The binder covers a surface of an XdhC/CoxI family protein from Alphaproteobacteria that runs from a helix near the target's N-terminus, across several strands, to the neighbouring loops and C-terminal tail. The binder itself is a 63-residue miniprotein with two helices. Every structure and outcome here is computed, and the verdicts on binding rest on how good the predicted interface looks, with no experiment behind them.

Target sequence: MNYDELNPIHVANGWRESGIECALATVINTWGSSPRPVGSQMVINVNGNFSGSVSGGCIETSVVSEALEVIKFKKSKMLEYNVTNKSAWDVGLTCGGRVNVYLEPIE

Starting binder: MSSKESLIKLLLKRLEKIEKFIDEMEKKIENGEGDEKDKEDLKLAKQYPGSIIIKQLKELLKQ

Modelled complex:
Amino acid sequence: MNYDELNPIHVANGWRESGIECALATVINTWGSSPRPVGSQMVINVNGNFSGSVSGGCIETSVVSEALEVIKFKKSKMLEYNVTNKSAWDVGLTCGGRVNVYLEPIE
Amino acid sequence: MSSKESLIKLLLKRLEKIEKFIDEMEKKIENGEGDEKDKEDLKLAKQYPGSIIIKQLKELLKQ
């Protein structure tokens, strides 16, 4: 079983099977010095727990907040973030760019 | 019942939902109700999310 590209999907499936609502975020486009490549994923459940990453720490808090709304309304969203050096400094990363994230409810 | 079967069903359901998302965005823009962000979002949605899901399906089926 592949763990790098499938780990958030495995977590999402496990939560779904357990009746725990969740949403899945996928990096679909990047511009500049983004710390995570296209295809990177992060799954967020209704309790605010998450697995995976879309930015290595730069935008995850905002993505969690948006995911709770996506879970509530069952409606996919396309998000755009400007990743800043402040967030990167906190986790030892160099971030400077724009990232687009597709956020979808897992049903 | 297996985790693999359940995961494949999840991924297939996601493909159906991304197709619906695209159809809804196309209708919004064709009706003159979309803004510049909606147009860019549609372009990205057509290029990326489905291909990532298909890659994940192919990886699972190799096993």
């Amino acid at each position: 079983m592949n763990y790098d590209e499938l780990n958030p999907i495995h977590v999402a499936n496990g939560w779904r099977e357990s009746g725990i609502e969740c949403a899945l975020a996928t990096v679909i486009n990047t511009w500049g010095s983004s710390p995570r490549p296209v295809g990177s994923q992060m799954v967020i459940n209704v309790n605010g727990n998450f697995s995976g990453s879309v930015s290595g720490g730069c935008i995850e808090t905002s993505v969690v907040s948006e995911a709770l709304e996506v879970i509530k309304f069952k409606k996919s969203k396309m998000l755009e973030y400007n990743v800043t050096n402040k967030s990167a400094w906190d986790v030892g990363l160099t971030c400077g760019g724009r990232v687009n994230v597709y956020l979808e409810p897992i049903e | 019942m297996s985790s693999k079967e359940s995961l494949i069903k999840l991924l297939l359901k996601r493909l159906e939902k991304i197709e619906k998302f695209i159809d809804e965005m196309e209708k919004k823009i064709e009706n003159g109700e979309g803004d510049e962000k909606d147009k860019e979002d549609l372009k990205l949605a057509k290029q990326y999310p489905g291909s990532i899901i298909i890659k994940q399906l192919k990886e699972l089926l190799k096993q």

The binder's first helix lies along the target's helix and tail, while its second mainly crosses the strands. Each variant is compared with the parent sequence, meaning the best design so far. Residues belong to the binder unless labelled as the target's.

F21Q+L60I changes a phenylalanine that rests against target S76, M78 and Y102, and a leucine that only grazes target L6. The variant scores far below the parent sequence and is dropped. It has no reliable pose from which to read contacts. Replacing a large hydrophobic ring with a polar amide is the likelier cause, though L60I is not tested separately.

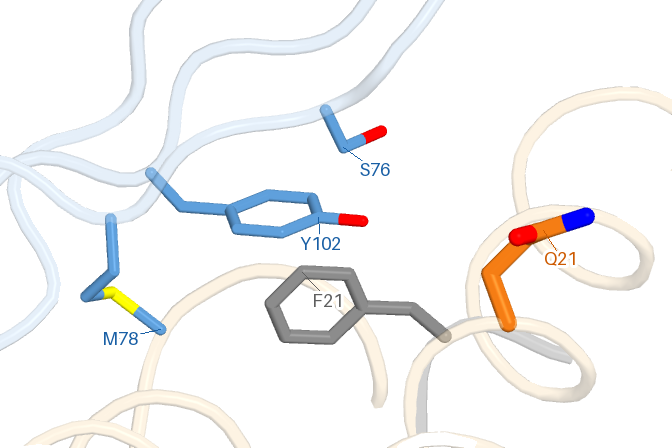
F21Q, overlaid on the parent's pose near target S76, M78 and Y102, with the old side chain gray, the new one orange and target residues blue. Only one of the repeated predictions is pictured each time, with dashes for its possible hydrogen bonds; the text goes by what most predictions agree on, which may be fewer bonds.

K9E reverses the charge of a first-helix lysine that has no stable contact with the target. It is predicted to be helpful, and the variant becomes the parent sequence. E9 forms a salt bridge with target R16. Offering that arginine an opposite charge plausibly outweighs the loss of a hydrogen bond from K13 to the backbone of target E107.

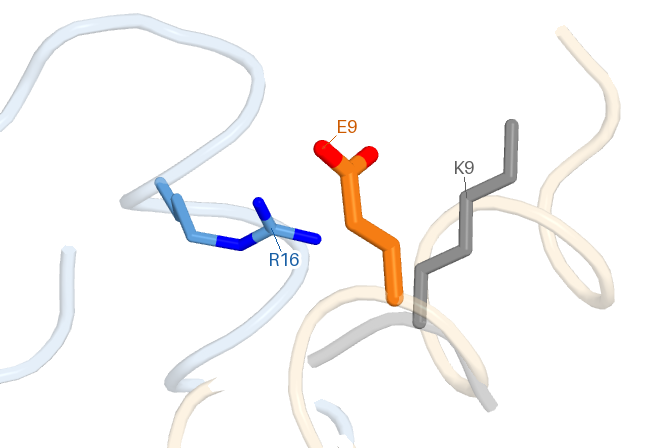
K9E beside target R16.

K13Y+R14D+L44W alters both helices. K13 sits near the like-charged target R16, R14 lies against target I9 and L24 and pairs with target E104, and L44 covers target I28, N29 and N100. Predicted binding is much weaker, so the parent sequence stays. Y13 leans on target E107 and W44 loses target N100, but the leading suspect is D14, which turns attraction to target E104 into likely repulsion.

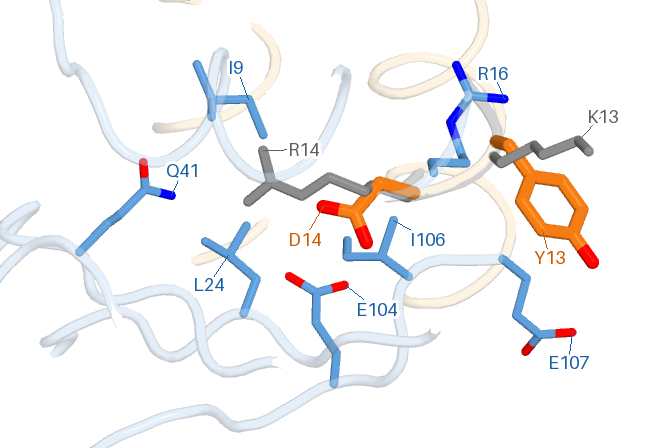
R14D and K13Y near target R16, E104 and E107.

In L11F+Y48H+I52F, the old leucine contacts target I9 and the isoleucine brushes target T26 and G39. The tyrosine lies on target T26, I28 and Y102 and hydrogen-bonds to target T26 and E104. The combination is predicted to be very harmful and is discarded. No dependable pose emerges, leaving the cause unclear.

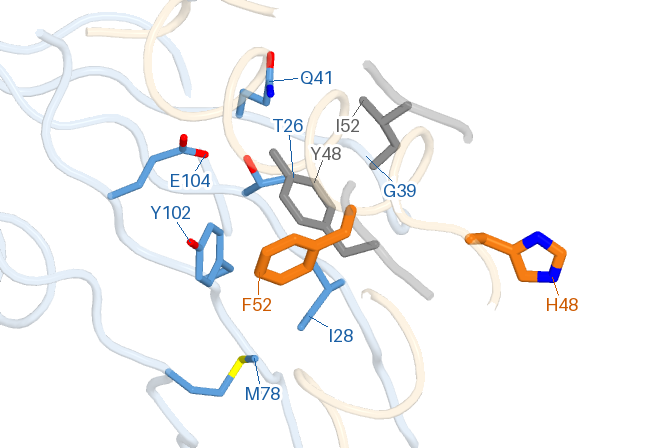
Y48H and I52F, overlaid on the parent's pose near target T26, I28, G39 and Y102.

Y48H alone tests that same tyrosine on the target's strands. It is predicted to be harmless, though it does not displace the parent sequence. H48 keeps only the contact with target I28, so the tyrosine's hydrogen bonds appear dispensable. The preceding loss therefore probably involves L11F, I52F or an interaction among the mutations.

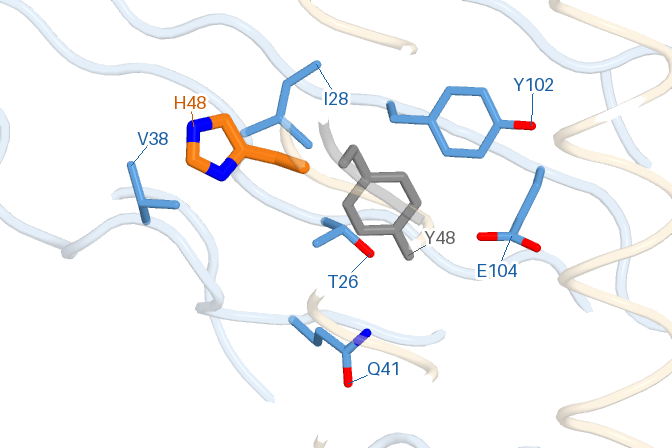
Y48H near target T26, I28, Y102 and E104.

S3Y+L10M replaces a serine that skims target N13 and E17, and a leucine set among target I9, N13, R16 and I106. This variant is superior by the score and is carried forward. Y3 lies against target H10 and hydrogen-bonds to it, while M10 keeps the leucine's partners and adds target A12. The tyrosine's reach and the methionine's flexibility may both improve the fit to the target's helix, but their shares cannot be separated.

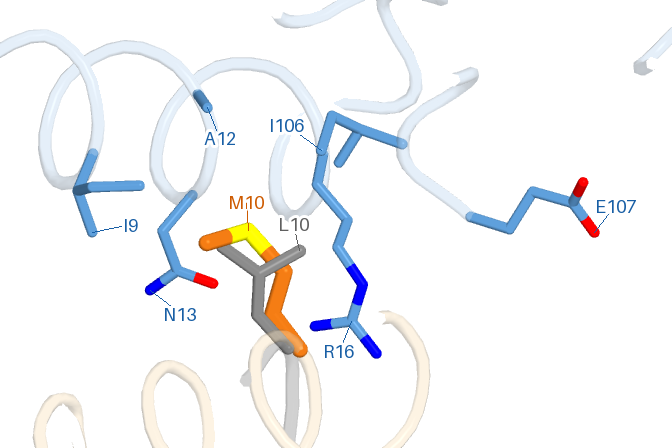
L10M among target I9, A12, N13, R16 and I106.

L11Y+K17H+P49R involves a leucine now only marginally touching target I9, a lysine that rests on target P105 and forms a salt bridge with target E107, and a proline against target I28 and Y102. Predicted binding is stronger, and all three mutations enter the parent sequence. H17 stays on target P105 and hydrogen-bonds to target E107, Y11 remains peripheral, and R49 finds no lasting partner. Histidine may fit the target's tail better, but these contacts do not clearly explain the gain.

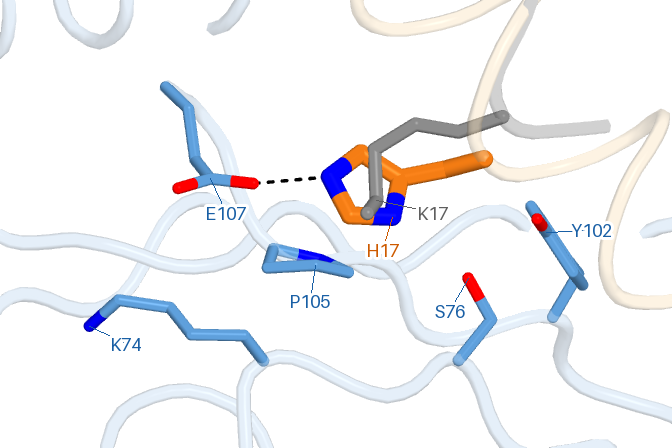
K17H near target P105 and E107.

R14N+H17Q changes the arginine that pairs with target E104 and touches target I106, along with the histidine at target P105 and E107. The result is far inferior by the score and is set aside. N14 still touches target E104 but cannot form a salt bridge, and Q17 shifts its hydrogen bonding to target E104 and the backbone of target P105. These new bonds apparently cannot replace what the old pair provides.

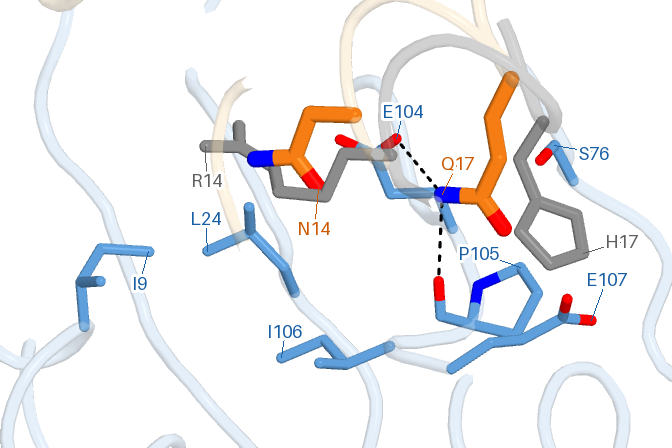
H17Q and R14N near target E104, P105, I106 and E107.

K13R+R14E+Y48A replaces a lysine resting on target E107, the arginine paired with target E104, and the tyrosine on target T26, I28 and Y102. It scores well below the parent sequence, which is retained. R13 approaches target R16 and E14 approaches target E104, setting like charges together in both places, while A48 reaches only target I28. Repulsion is a reasonable explanation, consistent with the earlier aspartate at position 14.

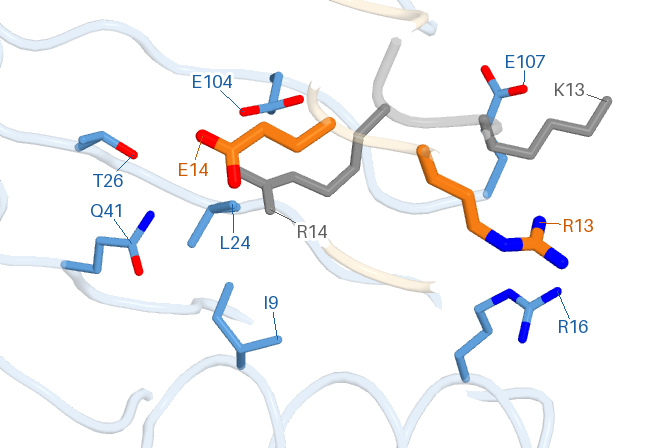
R14E and K13R near target R16, L24, E104 and E107.

Y11L+H17K restores two starting residues, removing a tyrosine at the fringe of target I9 and the histidine at target P105 and E107. The reversal is predicted to be very harmful and is not kept. L11 stays peripheral, and K17 regains the salt bridge with target E107 but leaves target P105. Since R49 is still present, the earlier gain seems to need Y11, H17 or both. Notice that adding a salt bridge does not guarantee a better design.

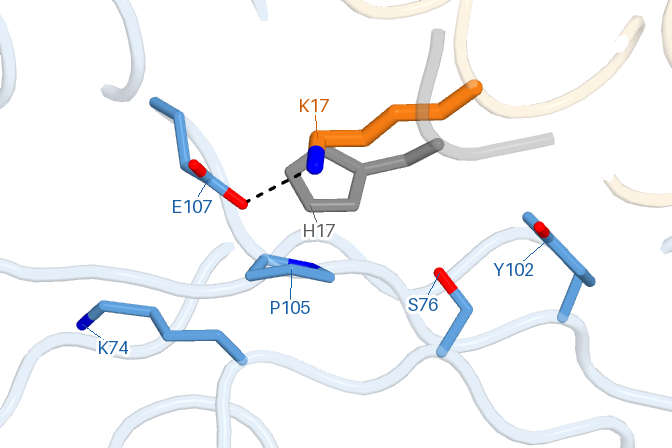
H17K near target P105 and E107.

K37Q+L44V acts on the second helix, where the lysine lies against target E80 and the leucine covers target I28, N29 and N100. Predicted binding is far weaker, leaving the parent sequence in place. Q37 almost loses target E80, and V44 trades target N29 for target M78. Removing a positive charge near a glutamate could matter, as could valine's shorter reach and poorer fit in helices.

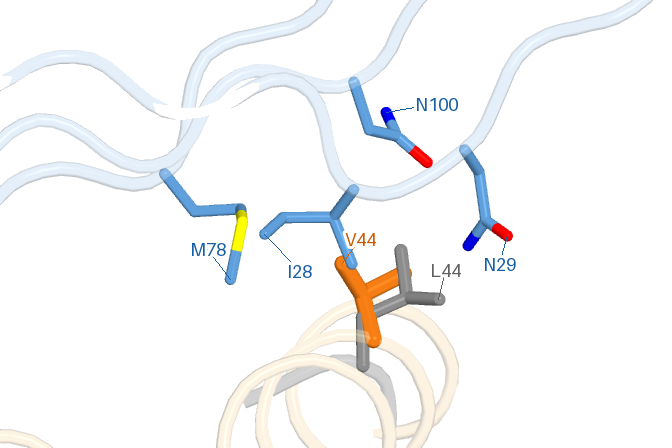
L44V near target I28, N29, M78 and N100.

E24D+G50I+L60I shortens a glutamate that forms a salt bridge with target K75 and changes two residues with no regular target partner. The variant scores level with the parent sequence and is not adopted. None of the new side chains holds a contact, suggesting that this salt bridge at the interface's edge contributes little.

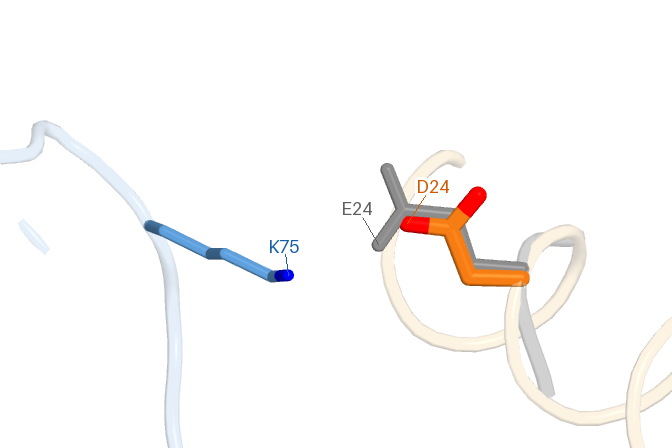
E24D near target K75.

K58A trims a second-helix lysine that makes no consistent contact with the target. It is predicted to be strongly harmful, so the lysine stays. A58 makes no contact either, and Y48 even gains a hydrogen bond to target E104. The contacts do not explain this result; an effect on the binder's own fold or charge is only a guess.

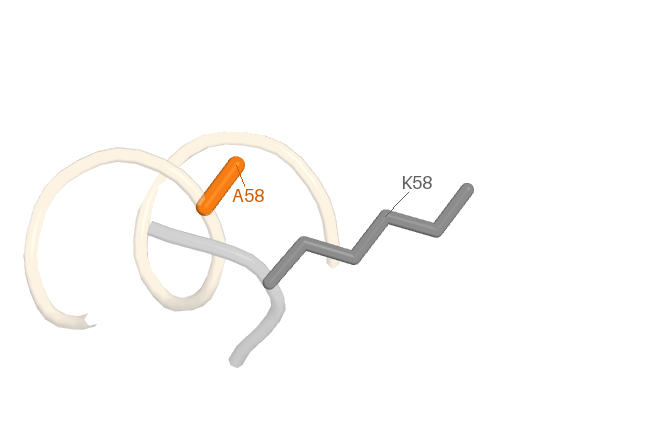
K58A, with no target residue close enough to draw.

S6T+E24R+Y48F changes a serine hydrogen-bonded to target N13, R16 and E17, the glutamate paired with target K75, and the tyrosine hydrogen-bonded to target T26. Predicted binding is about the same, and the parent sequence stands. T6 keeps some of the serine's bonds, R24 reaches the backbone of target S76 despite the nearby positive target K75, and F48 preserves the ring's packing. Neither the charge at 24 nor the hydroxyl at 48 looks essential.

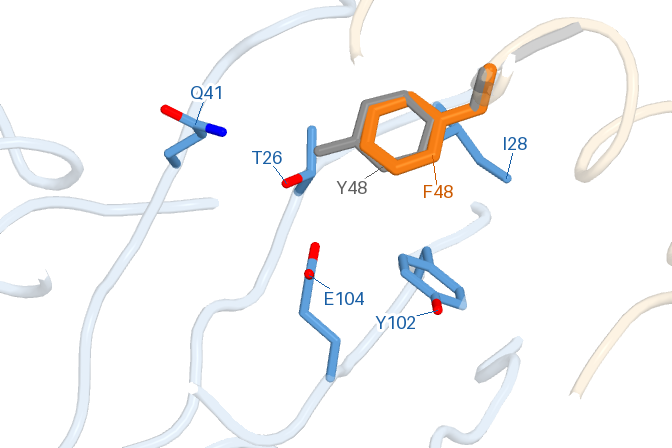
Y48F near target T26, I28 and Y102.

E9Q+D41Y replaces the glutamate paired with target R16 and an aspartate lying on target M78. Together they are predicted to be harmless, and neither is carried forward. Q9 hardly reaches target R16, while Y41 keeps target M78 and adds a hydrogen bond to target E80. A gain may offset a loss, or much of K9E's benefit may have come from simply removing the lysine.

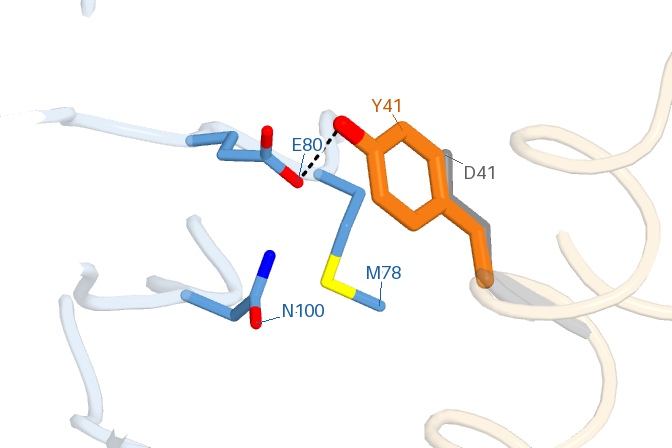
D41Y near target M78, E80 and N100.

M10Q+L44W exchanges the methionine among target A12, N13, R16 and I106 and the leucine over target I28, N29 and N100. This pair scores far below the parent sequence and is dropped. The binder shifts, with Q10 touching target I9 and hydrogen-bonding to target N13, while W44 keeps the leucine's partners. A polar amide may suit the methionine's site poorly, but the bulky tryptophan, present in an earlier losing variant too, could also be responsible.

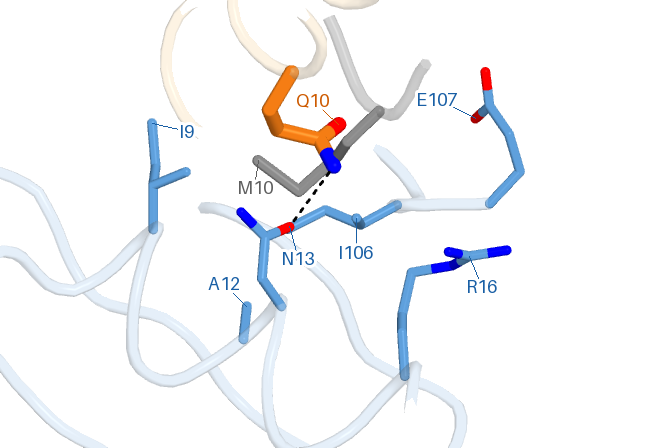
M10Q near target I9, A12, N13, R16 and I106.

Y3R+Y48N replaces two tyrosines, one against target H10 and the other on target T26, I28 and Y102. By the score it is roughly a tie, so the parent sequence continues. R3 preserves the packing and hydrogen bond with target H10 and adds a salt bridge with target D4. N48 touches only target I28, again suggesting that position 48 is tolerant, although R3 could be compensating.

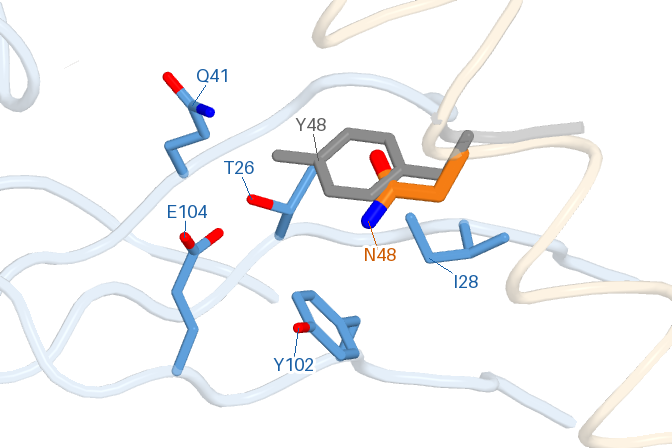
Y48N near target T26, I28 and Y102.

H17L+L44A removes the histidine at target P105 and E107 and the leucine spanning target I28, N29 and N100. The variant is greatly inferior by the score and is not taken up. L17 cannot hydrogen-bond and only brushes target E104 and P105, and A44 retains just target I28. Both sites lose contact, and either could account for the drop.

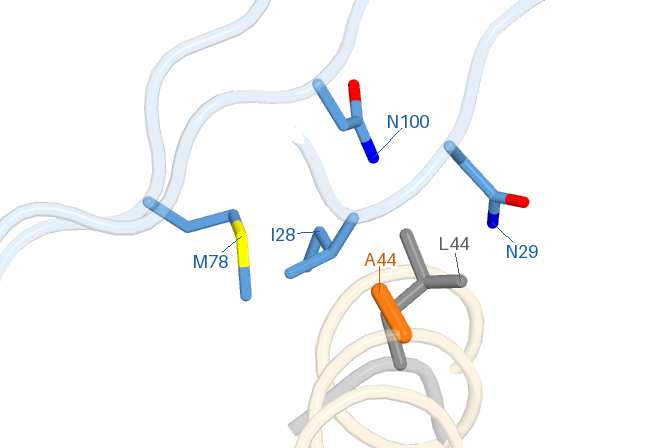
L44A near target I28, N29, M78 and N100.

Y11M+F21M changes the tyrosine bordering target I9 and the phenylalanine now lying on target S76, K77 and M78. Predicted binding is weaker, and the parent sequence is kept. M11 remains marginal, while M21 touches target S76 and Y102 but loses target K77 and M78. A flexible chain may cover this patch less well than a flat ring, though losing Y11 may also count.

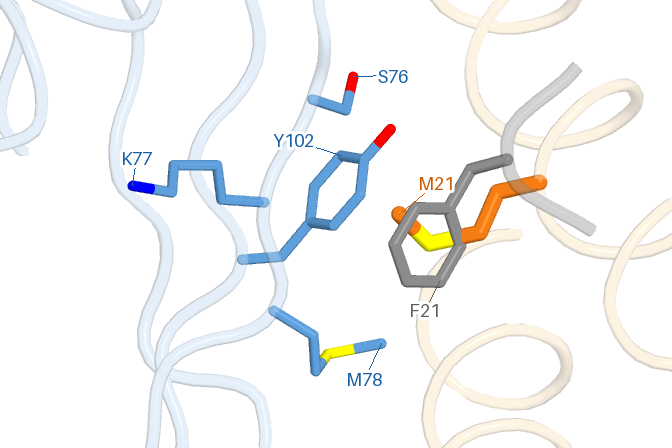
F21M near target S76, K77, M78 and Y102.

The best design overall is thus S3Y+K9E+L10M+L11Y+K17H+P49R, which scores far above the starting binder and has a confidently predicted interface.

Final binder: MSYKESLIEMYLKRLEHIEKFIDEMEKKIENGEGDEKDKEDLKLAKQYRGSIIIKQLKELLKQ

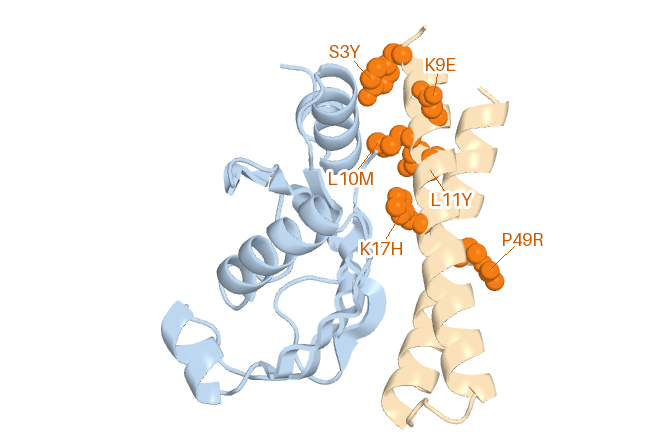
The final complex, with the target pale blue, the binder pale orange and the side chains that differ from the start as orange spheres.

Against the target's helix, the predictions favor methionine at binder position 10, a small hydroxyl side chain at 6, and a long hydrogen-bonding one, tyrosine or arginine, at 3. At 9, near target R16, glutamate is preferred to lysine. Toward the target's tail, they favor arginine at 14 for target E104 and histidine at 17 for target P105 and E107, alongside tyrosine at 11. Over the strands and adjoining loop, they favor phenylalanine at 21 and a medium-sized hydrophobic leucine at 44. Most of these preferences are inferred from combined mutations.

Positions 24 and 48 appear to leave room for choice, while K37 and the unexplained K58 are safest kept. The predictions argue against removing or reversing the charge at 14, placing a polar amide at 10 or 21, and making 44 either smaller or much bulkier.